The target is a bacterial VOC family protein.

Target sequence (its residues carry no prefix): MHRSRLAAVVIDCQTSDVDAAAGFWSRALGWRVDPHDDPDGSRYRRLDTPASQPDVLVQAVEHPSRVHVDIETDDVEAEVRRLEALGARRVAQVKTWWVMEAPTGQRFCVVKPQRDDFADGANVWE

Starting antibody Fv (heavy chain H: and light chain L:, each numbered sequentially): VH: EVQLVESGGGLVQPGGSLRLSCAASGFTFSSFNMNWVRQAPGKGLEWVGQIPTVVQGGTTHYAESVKGRFTISRDDSKNSLYLQMNSLKTEDTAVYYCAREEPPGSGMNYWGQGTTVTVSS VL: DIVMTQTPLSLSVTPGQPASISCKSSQSLLATEDLIDLNWVLQKPGQSPQRLIYELKWRSSGVPDRFSGSGSGTDFTLKISRVEAEDVGVYYCMQDDILKTFGQGTKLEIK

Computed backbone of the complex, before any changes:
């Protein structure tokens, strides 16, 4: 038995200017860029989303623009095995998380819990 | 303004103990993994250990040279990181820095000024 | 454990000339197609360390574009296109896994 859920939608923007990209998505979605994240610390920008919605991240990337999801779980190996049984494959282990690929080719991440309400909001799997 | 301020350094005899503190301000402390890094006199940087966020869970990680002797803890209500150093050796003499871990791959962008630990008879 | 090996350990450069520092890892640092966990850290005389470059080639805020990082797999390079007096200090490469590892450092001096 373990838990998992959608943690974040990550907007991967092929750009050298992540602040401009985050500004567009901020205005498009109606959520301000989180002022508590230091923009100089990384190439990610987090939008300040309601607790009822997943996190939305905007990221500067070098590859063609795309969107990927992060799945959070209290048992990374159990969740990766569950997703493999559904047809996903492992791509790379990165620190404590796995990069995976869906049967249709979408890359996504399986990560440890990121959001404070994980225990209350996550699906339970046997 | 992100600020990290270490304290608690001093002179201690071999076999002794010392507790270092790092006071954080200017950011949401509970959202970041934190690290200790040390530098012996005239030597390079050596990573000491890392503590994850509470919500992420998981284990605190240590360099092999300090494992079993040092304990990292955090108190998010006080925006504070701690390093408990036990069974100190002369080779533990160093300046100790706390550093904020950035998102994966982005390293440590914010470092404190350091606090000096001297382990000498 | 990943070992990081820097060369040279010491470098003396005439102002205005280029400098290059090599770093080799004992294992590949390629995590995904777009993520290489290699950082460069500068410690100027009498100062705390400061992050210079993260994720192989992304400059920290305030780092001039004469600094560039490159590499692949296990071989990485920091280049300074024109060395200036304020560039003196010790340069470290660092792999940024859970267990972080620094190279030995390269001391840059001005001739």
């Amino acid at each position: 038995m373990h838990r998992s859920r959608l943690a974040a939608v990550v907007i991967d923007c092929q750009t050298s200017d992540v602040d401009a990209a985050a500004g567009f998505w901020s205005r498009a979605l109606g959520w301000r860029v989180d002022p508590h994240d230091d923009p100089d610390g990384s190439r990610y920008r987090r939008l300040d989303t309601p607790a009822s919605q997943p996190d939305v991240l905007v990221q500067a990337v070098e590859h063609p623009s795309r969107v990927h999801v992060d799945i959070e779980t209290d048992d990374v190996e159990a969740e990766v095995r569950r997703l493999e049984a559904l047809g996903a494959r492992r791509v790379a282990q990165v620190k404590t998380w796995w990069v995976m690929e869906a049967p249709t080719g979408q890359r996504f991440c399986v990560v440890k819990p990121q959001r404070d309400d994980f225990a209350d909001g996550a699906n339970v799997w046997e | 303004e992100v600020q990290l301020v270490e304290s608690g350094g001093g002179l201690v005899q071999p076999g002794g103990s010392l507790r270092l503190s790092c006071a954080a301000s200017g950011f949401t402390f509970s959202s970041f993994n934190m690290n200790w890094v040390r530098q012996a006199p005239g030597k390079g940087l050596e990573w000491v250990g890392q503590i994850p966020t509470v919500v992420q869970g998981g284990t605190t990680h240590y360099a092999e040279s300090v494992k079993g002797r040092f304990t990292i803890s955090r108190d998010d209500s006080k925006n504070s990181l701690y390093l408990q150093m036990n069974s100190l050796k002369t080779e533990d003499t160093a300046v100790y820095y706390c550093a904020r871990e950035e998102p994966p791959g982005s390293g440590m962008n914010y470092w404190g000024q350091g606090t000096t630990v001297t382990v000498s008879s | 454990d990943i070992v990081m090996t820097q060369t040279p350990l010491s470098l003396s450069v005439t102002p205005g000339q280029p400098a290059s520092i090599s770093c080799k890892s004992s294992q590949s640092l390629l995590a995904t197609e777009d993520l290489i966990d290699l950082n460069w850290v500068l410690q100027k005389p009498g100062q705390s360390p400061q992050r210079l470059i993260y994720e192989l080639k992304w400059r920290s805020s305030g780092v001039p574009d004469r600094f560039s990082g490159s590499g692949s797999g296990t071989d990485f390079t920091l280049k300074i296109s024109r060395v200036e007096a304020e560039d003196v200090g010790v340069y470290y490469c660092m792999q940024d896994d859970i267990l972080k590892t620094f190279g030995q450092g390269t001391k840059l001096e001005i001739k």

All structures and binding effects here are computed predictions, not measurements.

## Mutant 1: L:Thr32

As far as predicted binding goes, L:Thr32Tyr is beneficial. In CDR-L1, threonine rests against Val99 alone, whereas tyrosine also reaches Val91, Ala92 and Val94 and hydrogen-bonds to Arg107. L:Ala31 loses its contact with Val94, but the ring's broader coverage of this nonpolar patch probably outweighs that. This mutant becomes the working design.

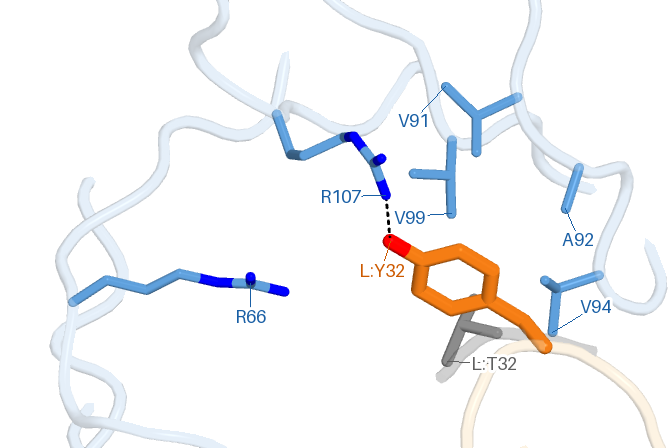
L:Thr32Tyr beside Val91, Ala92, Val94, Val99 and Arg107, with the old side chain gray, the new one orange and target residues blue. Throughout, dashed lines are the polar contacts of just the one model drawn; the text follows the consensus of the predictions, so the two can differ.

## Mutant 2: H:Val55 and H:Glu102

If H:Val55Leu + H:Glu102Arg is made, binding is predicted to be better. In CDR-H2, leucine extends valine's contact with Pro113 to Gln114 and Arg115. In CDR-H3, where glutamate meets only Gly41, arginine adds a salt bridge to Asp37, a hydrogen bond to Ser42 and packing against Asp38, Ser42 and Tyr44. H:Arg100 also pairs with Asp38, while H:Pro103 leaves Ser42 and Tyr44.

A positive charge plausibly suits this acidic loop despite nearby Arg46, though neither replacement is tested alone. Both are carried forward.

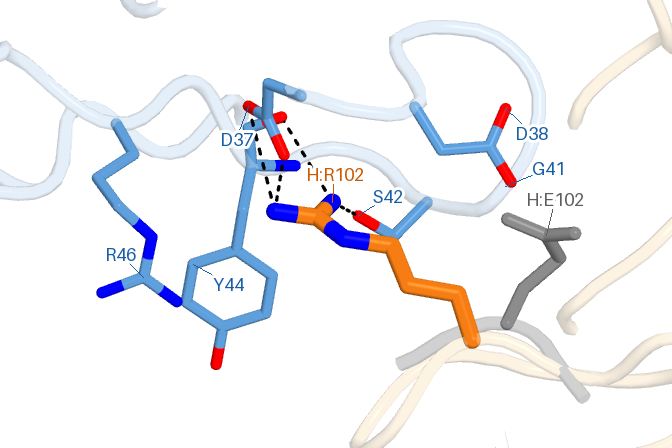
H:Glu102Arg with Asp37, Asp38, Gly41, Ser42, Tyr44 and Arg46.

## Mutant 3: H:Glu101, H:Arg102 and L:Tyr32

Given H:Glu101Trp + H:Arg102Phe + L:Tyr32Asp, predicted binding drops sharply. Tryptophan reaches Lys95 where glutamate has no stable partner, but phenylalanine forfeits arginine's salt bridge and hydrogen bond, only grazing Asp37 and Tyr44. Aspartate pairs with Arg107 at the cost of tyrosine's nonpolar contacts, and L:Glu33 loses Arg66. Weakening two separate patches at once may explain the size of the loss. The working design is unchanged.

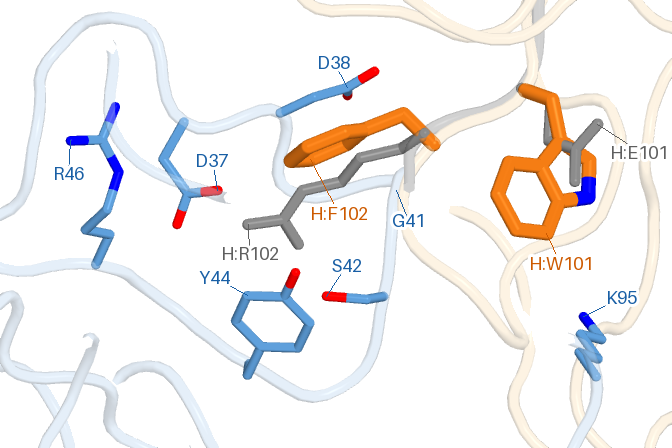
H:Arg102Phe and H:Glu101Trp with Asp37, Asp38, Tyr44 and Lys95.

## Mutant 4: L:Glu55 and L:Ser60

Relative to the working design, L:Glu55Lys + L:Ser60Asn reduces modelled binding. In CDR-L2, lysine still lies against Arg43, but a salt bridge gives way to adjacent positive charges, the likeliest cause. Asparagine sits more closely against Asp40 than serine does, while L:Ser61 loosens from Asp40 and H:Phe32 from Asp38. Neither replacement is kept.

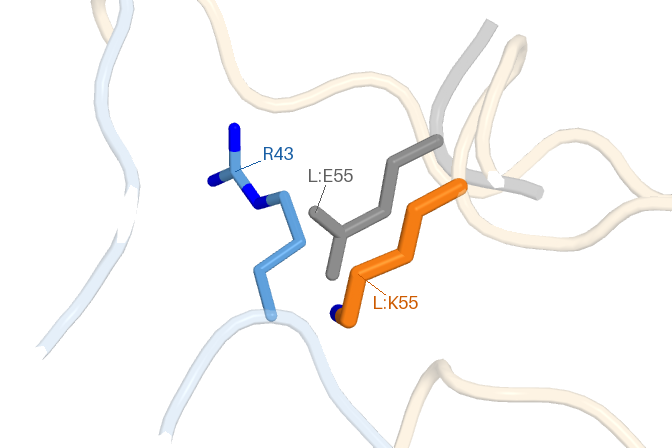
L:Glu55Lys beside Arg43.

## Mutant 5: H:Pro104

For predicted binding, H:Pro104Leu is beneficial. Leucine keeps proline's contact with Trp97 and extends to Val111 and Gln114, apparently filling more of a largely nonpolar surface. Elsewhere, H:Ser106 gains a backbone hydrogen bond with Gly41 and L:Glu33 a salt bridge with Arg107, although the L:Asp96 backbone releases Lys95. The leucine joins the working design.

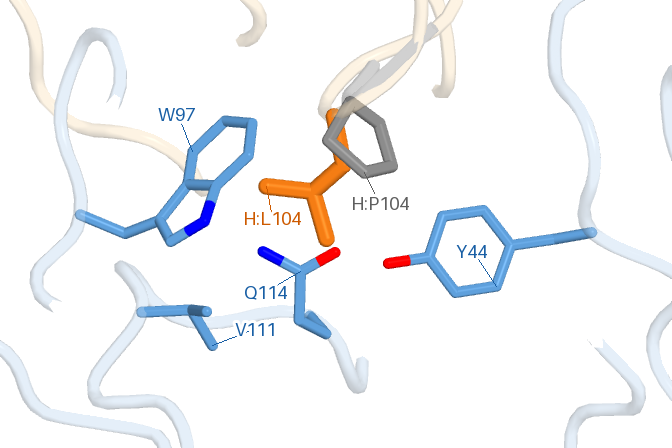
H:Pro104Leu with Tyr44, Trp97, Val111 and Gln114.

## Mutant 6: H:Pro52, L:Asp37 and L:Ser60

If H:Pro52Glu + L:Asp37Gln + L:Ser60Lys is made, binding is expected to be better. Glutamate gives a previously unengaged CDR-H2 position a salt bridge to Lys112. Glutamine, like aspartate, only brushes Lys95, while lysine turns serine's faint contact with Asp40 into packing.

Salt bridges also appear from H:Glu101 to Lys95 and from L:Asp34 to Arg43, as one from L:Arg51 to Asp40 disappears. Better overall charge pairing is a reasonable reading, but the credit cannot be divided. All three replacements are retained.

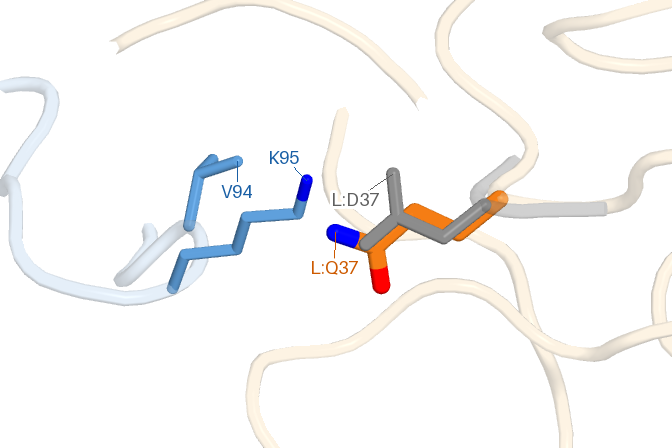
L:Asp37Gln beside Val94 and Lys95.

## Mutant 7: L:Leu35, L:Trp58 and L:Asp96

Computed binding, given L:Leu35Phe + L:Trp58Pro + L:Asp96Tyr, drops. Tryptophan spans Ser16, Arg43 and Ala60, whereas proline scarcely reaches Arg43. Tyrosine gives up aspartate's salt bridge with Lys95, and phenylalanine meets Arg43 instead of leucine's partner, Val94. Lost packing and lost charge pairing could both contribute, and the mutant is set aside.

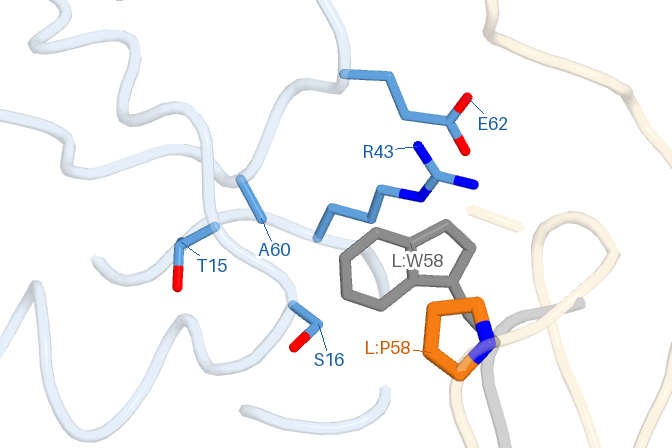
L:Trp58Pro with Thr15, Ser16, Arg43, Ala60 and Glu62.

## Mutant 8: H:Arg100 and H:Gly105

The predicted effect of H:Arg100Lys + H:Gly105Ile is to reduce binding. Lysine preserves the salt bridge to Asp38. Isoleucine gains packing against Tyr44 and Trp97, but glycine's backbone hydrogen bond to Lys95 goes, as does the contact of H:Arg102 with Asp38. CDR-H3 may need glycine's conformational freedom here, though a cost from lysine cannot be excluded. The working design stands.

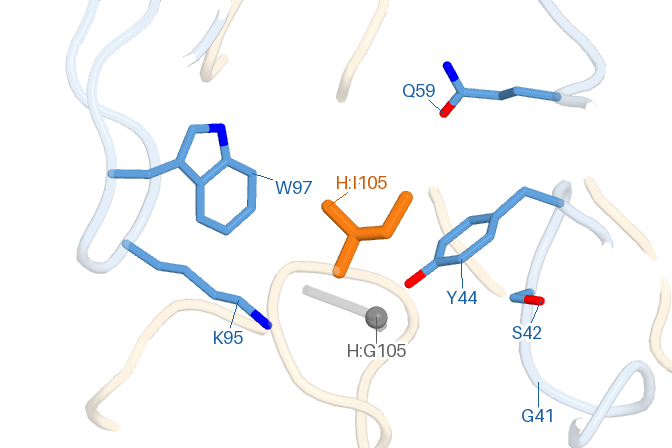
H:Gly105Ile with Tyr44, Lys95 and Trp97.

## Mutant 9: H:Glu101

As far as modelled binding goes, H:Glu101Tyr is neutral. The salt bridge to Lys95 becomes a hydrogen bond, while L:Gln37 and the L:Asp96 backbone gain contacts with that lysine. These may compensate for the missing charge. Glutamate stays.

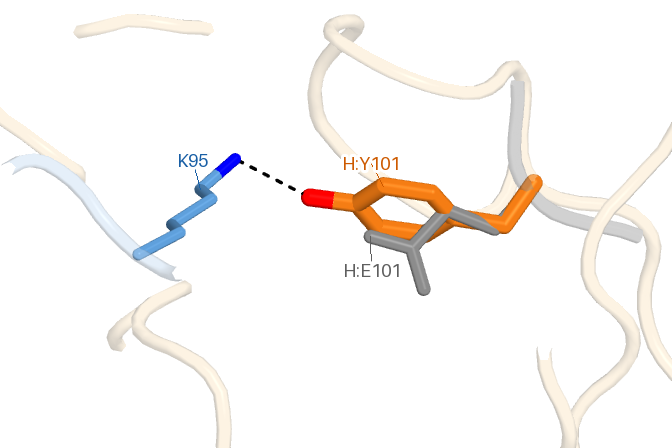
H:Glu101Tyr beside Lys95.

## Mutant 10: L:Leu35 and L:Lys57

With L:Leu35Ile + L:Lys57Glu, binding is expected to be comparable. Isoleucine has a looser hold on Val94, glutamate turns a salt bridge with Glu62 into a like-charge approach, and L:Glu33 loses Arg107. These contacts look unfavorable and do not explain the level outcome. Neither replacement is adopted.

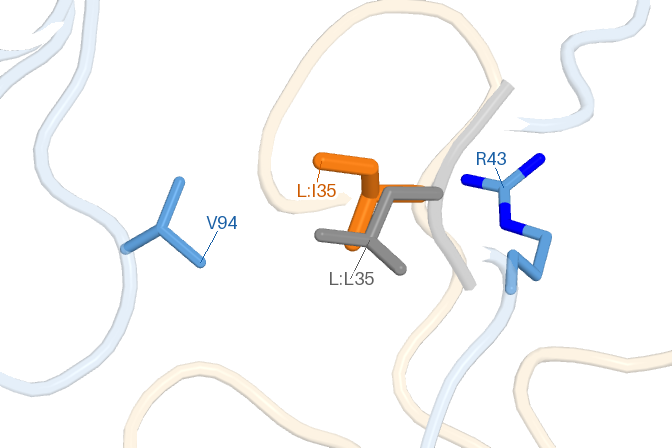
L:Leu35Ile with Arg43 and Val94.

## Mutant 11: H:Gly107 and L:Tyr54

Given H:Gly107Trp + L:Tyr54Arg, predicted binding drops. Glycine skims Lys95, but tryptophan finds no lasting partner, and H:Gly105 loses its backbone hydrogen bond to Lys95. In the light-chain framework, arginine still contacts and hydrogen-bonds to Ser42, though tyrosine's bond is to the backbone. Added bulk may disturb CDR-H3, or arginine may fit less well than the ring. Both are left out.

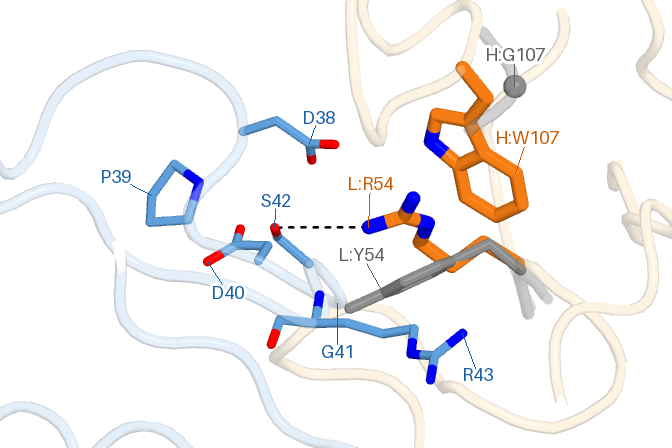
L:Tyr54Arg and H:Gly107Trp with the target stretch from Asp38 to Arg43.

## Mutant 12: L:Asp96

On its own, L:Asp96Tyr reduces computed binding relative to the working design. This CDR-L3 aspartate forms a salt bridge with Lys95, which tyrosine hardly reaches, and L:Leu35 also slips off Val94. The result suggests that the charge pair matters and could account for some of the loss in mutant 7. Aspartate is kept.

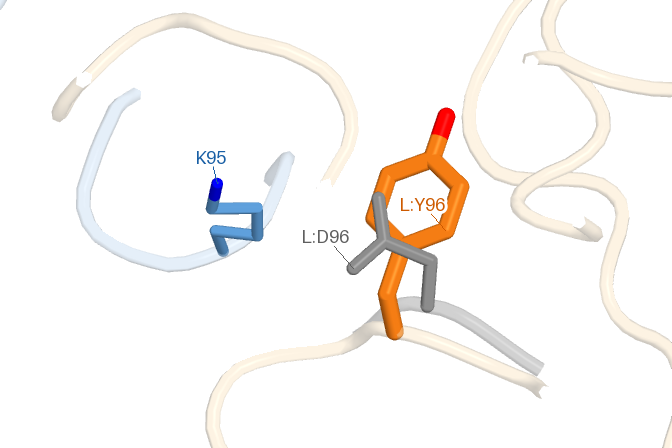
L:Asp96Tyr beside Lys95.

## Mutant 13: H:Ser106 and L:Gln37

In terms of predicted binding, H:Ser106Thr + L:Gln37Leu is neutral. Threonine trades serine's backbone hydrogen bond with Gly41 for packing against Ser42. Leucine meets Lys95 more fully than glutamine does, and the L:Asp96 backbone bonds to that lysine again. Gains and losses seem to cancel, so the working design is unchanged.

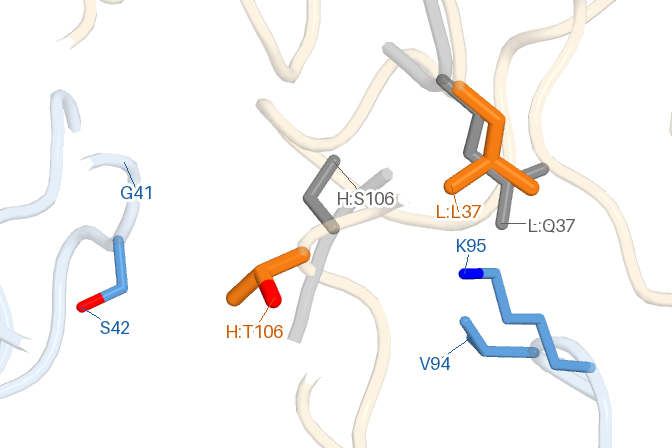
H:Ser106Thr and L:Gln37Leu with Gly41, Ser42, Val94 and Lys95.

## Mutant 14: H:Tyr110 and L:Glu55

If H:Tyr110Phe + L:Glu55Asp is made, binding is predicted to be comparable. Phenylalanine sheds only marginal contacts with Asp38 and Asp40, and the shorter aspartate still pairs with Arg43. Read alongside mutant 4, this suggests that charge matters more than length at L:55. Neither replacement is carried forward.

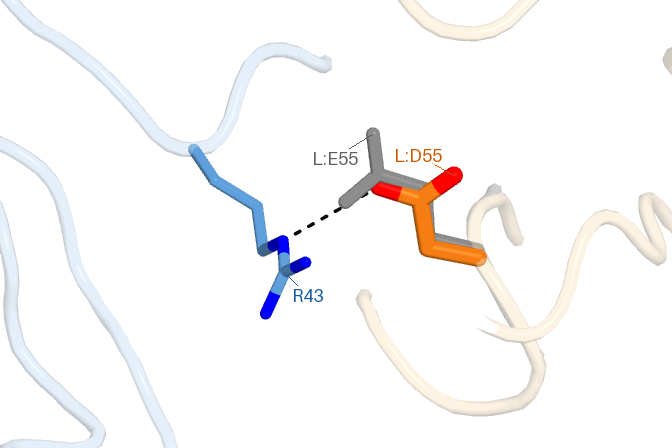
L:Glu55Asp beside Arg43.

## Mutant 15: L:Ser61 to glycine

Modelled binding, given L:Ser61Gly, stays level. Both residues make only glancing contact with Asp40, so the serine side chain probably contributes little. The working design keeps serine.

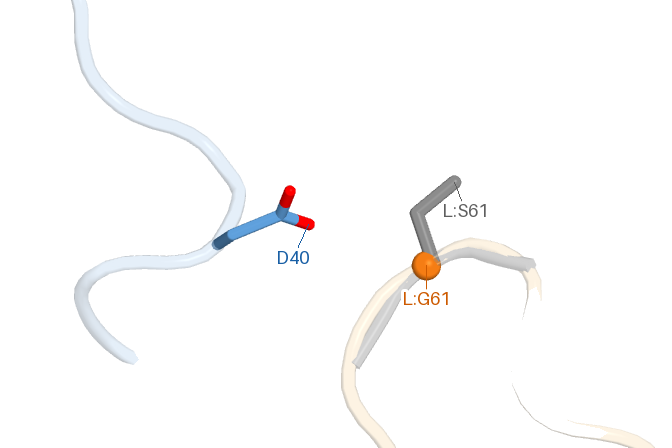
L:Ser61Gly beside Asp40.

## Mutant 16: L:Ser61 to histidine

Relative to the working design, L:Ser61His does essentially nothing to predicted binding. Unlike serine, histidine settles against Asp40 and hydrogen-bonds to both Asp40 and Asp19. The added contacts do not explain the outcome, although polar bonds can merely replace bonds to water. Histidine is not adopted.

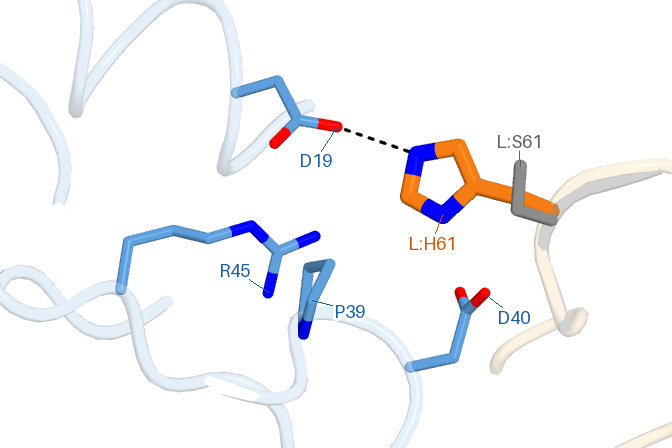
L:Ser61His with Asp19, Pro39, Asp40 and Arg45.

## The resulting design

The best design overall is mutant 6, predicted to bind far better than the start, with a confidently modelled interface. It carries H:Pro52Glu + H:Val55Leu + H:Glu102Arg + H:Pro104Leu + L:Thr32Tyr + L:Asp37Gln + L:Ser60Lys.

Final sequence: VH: EVQLVESGGGLVQPGGSLRLSCAASGFTFSSFNMNWVRQAPGKGLEWVGQIETVLQGGTTHYAESVKGRFTISRDDSKNSLYLQMNSLKTEDTAVYYCARERPLGSGMNYWGQGTTVTVSS VL: DIVMTQTPLSLSVTPGQPASISCKSSQSLLAYEDLIQLNWVLQKPGQSPQRLIYELKWRKSGVPDRFSGSGSGTDFTLKISRVEAEDVGVYYCMQDDILKTFGQGTKLEIK

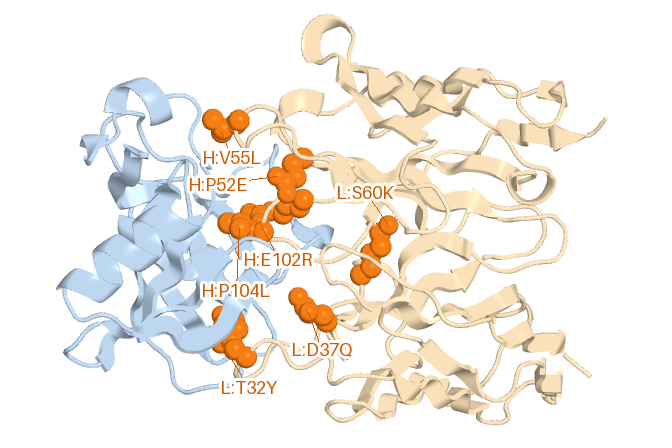
The final complex, with the target pale blue, the binder pale orange and side chains that differ from the start as orange spheres.

The predictions favor substantial side chains on two nonpolar patches: tyrosine at L:32 against Ala92 and Val99, and leucine at H:104 against Trp97 and Val111. Each is supported by a single replacement. Evidence for H:Leu55 on Pro113 and Gln114, and for L:Trp58 across Ser16, Arg43 and Ala60, comes only from combined mutants.

Around these patches, the predictions favor complementary charge. Basic side chains at H:100 and H:102 face Asp38 and Asp37, while acidic ones at H:52, L:55 and L:96 face Lys112, Arg43 and Lys95, respectively. Of these positions, only L:96 is tested alone. H:101, L:57 and L:61 tolerate the alternatives tried.

The predictions argue against removing the acid at L:96 and, less certainly, against a positive charge at L:55, phenylalanine at H:102, losing the rings at L:32, L:54 or L:58, and bulky replacements for H:Gly105 or H:Gly107.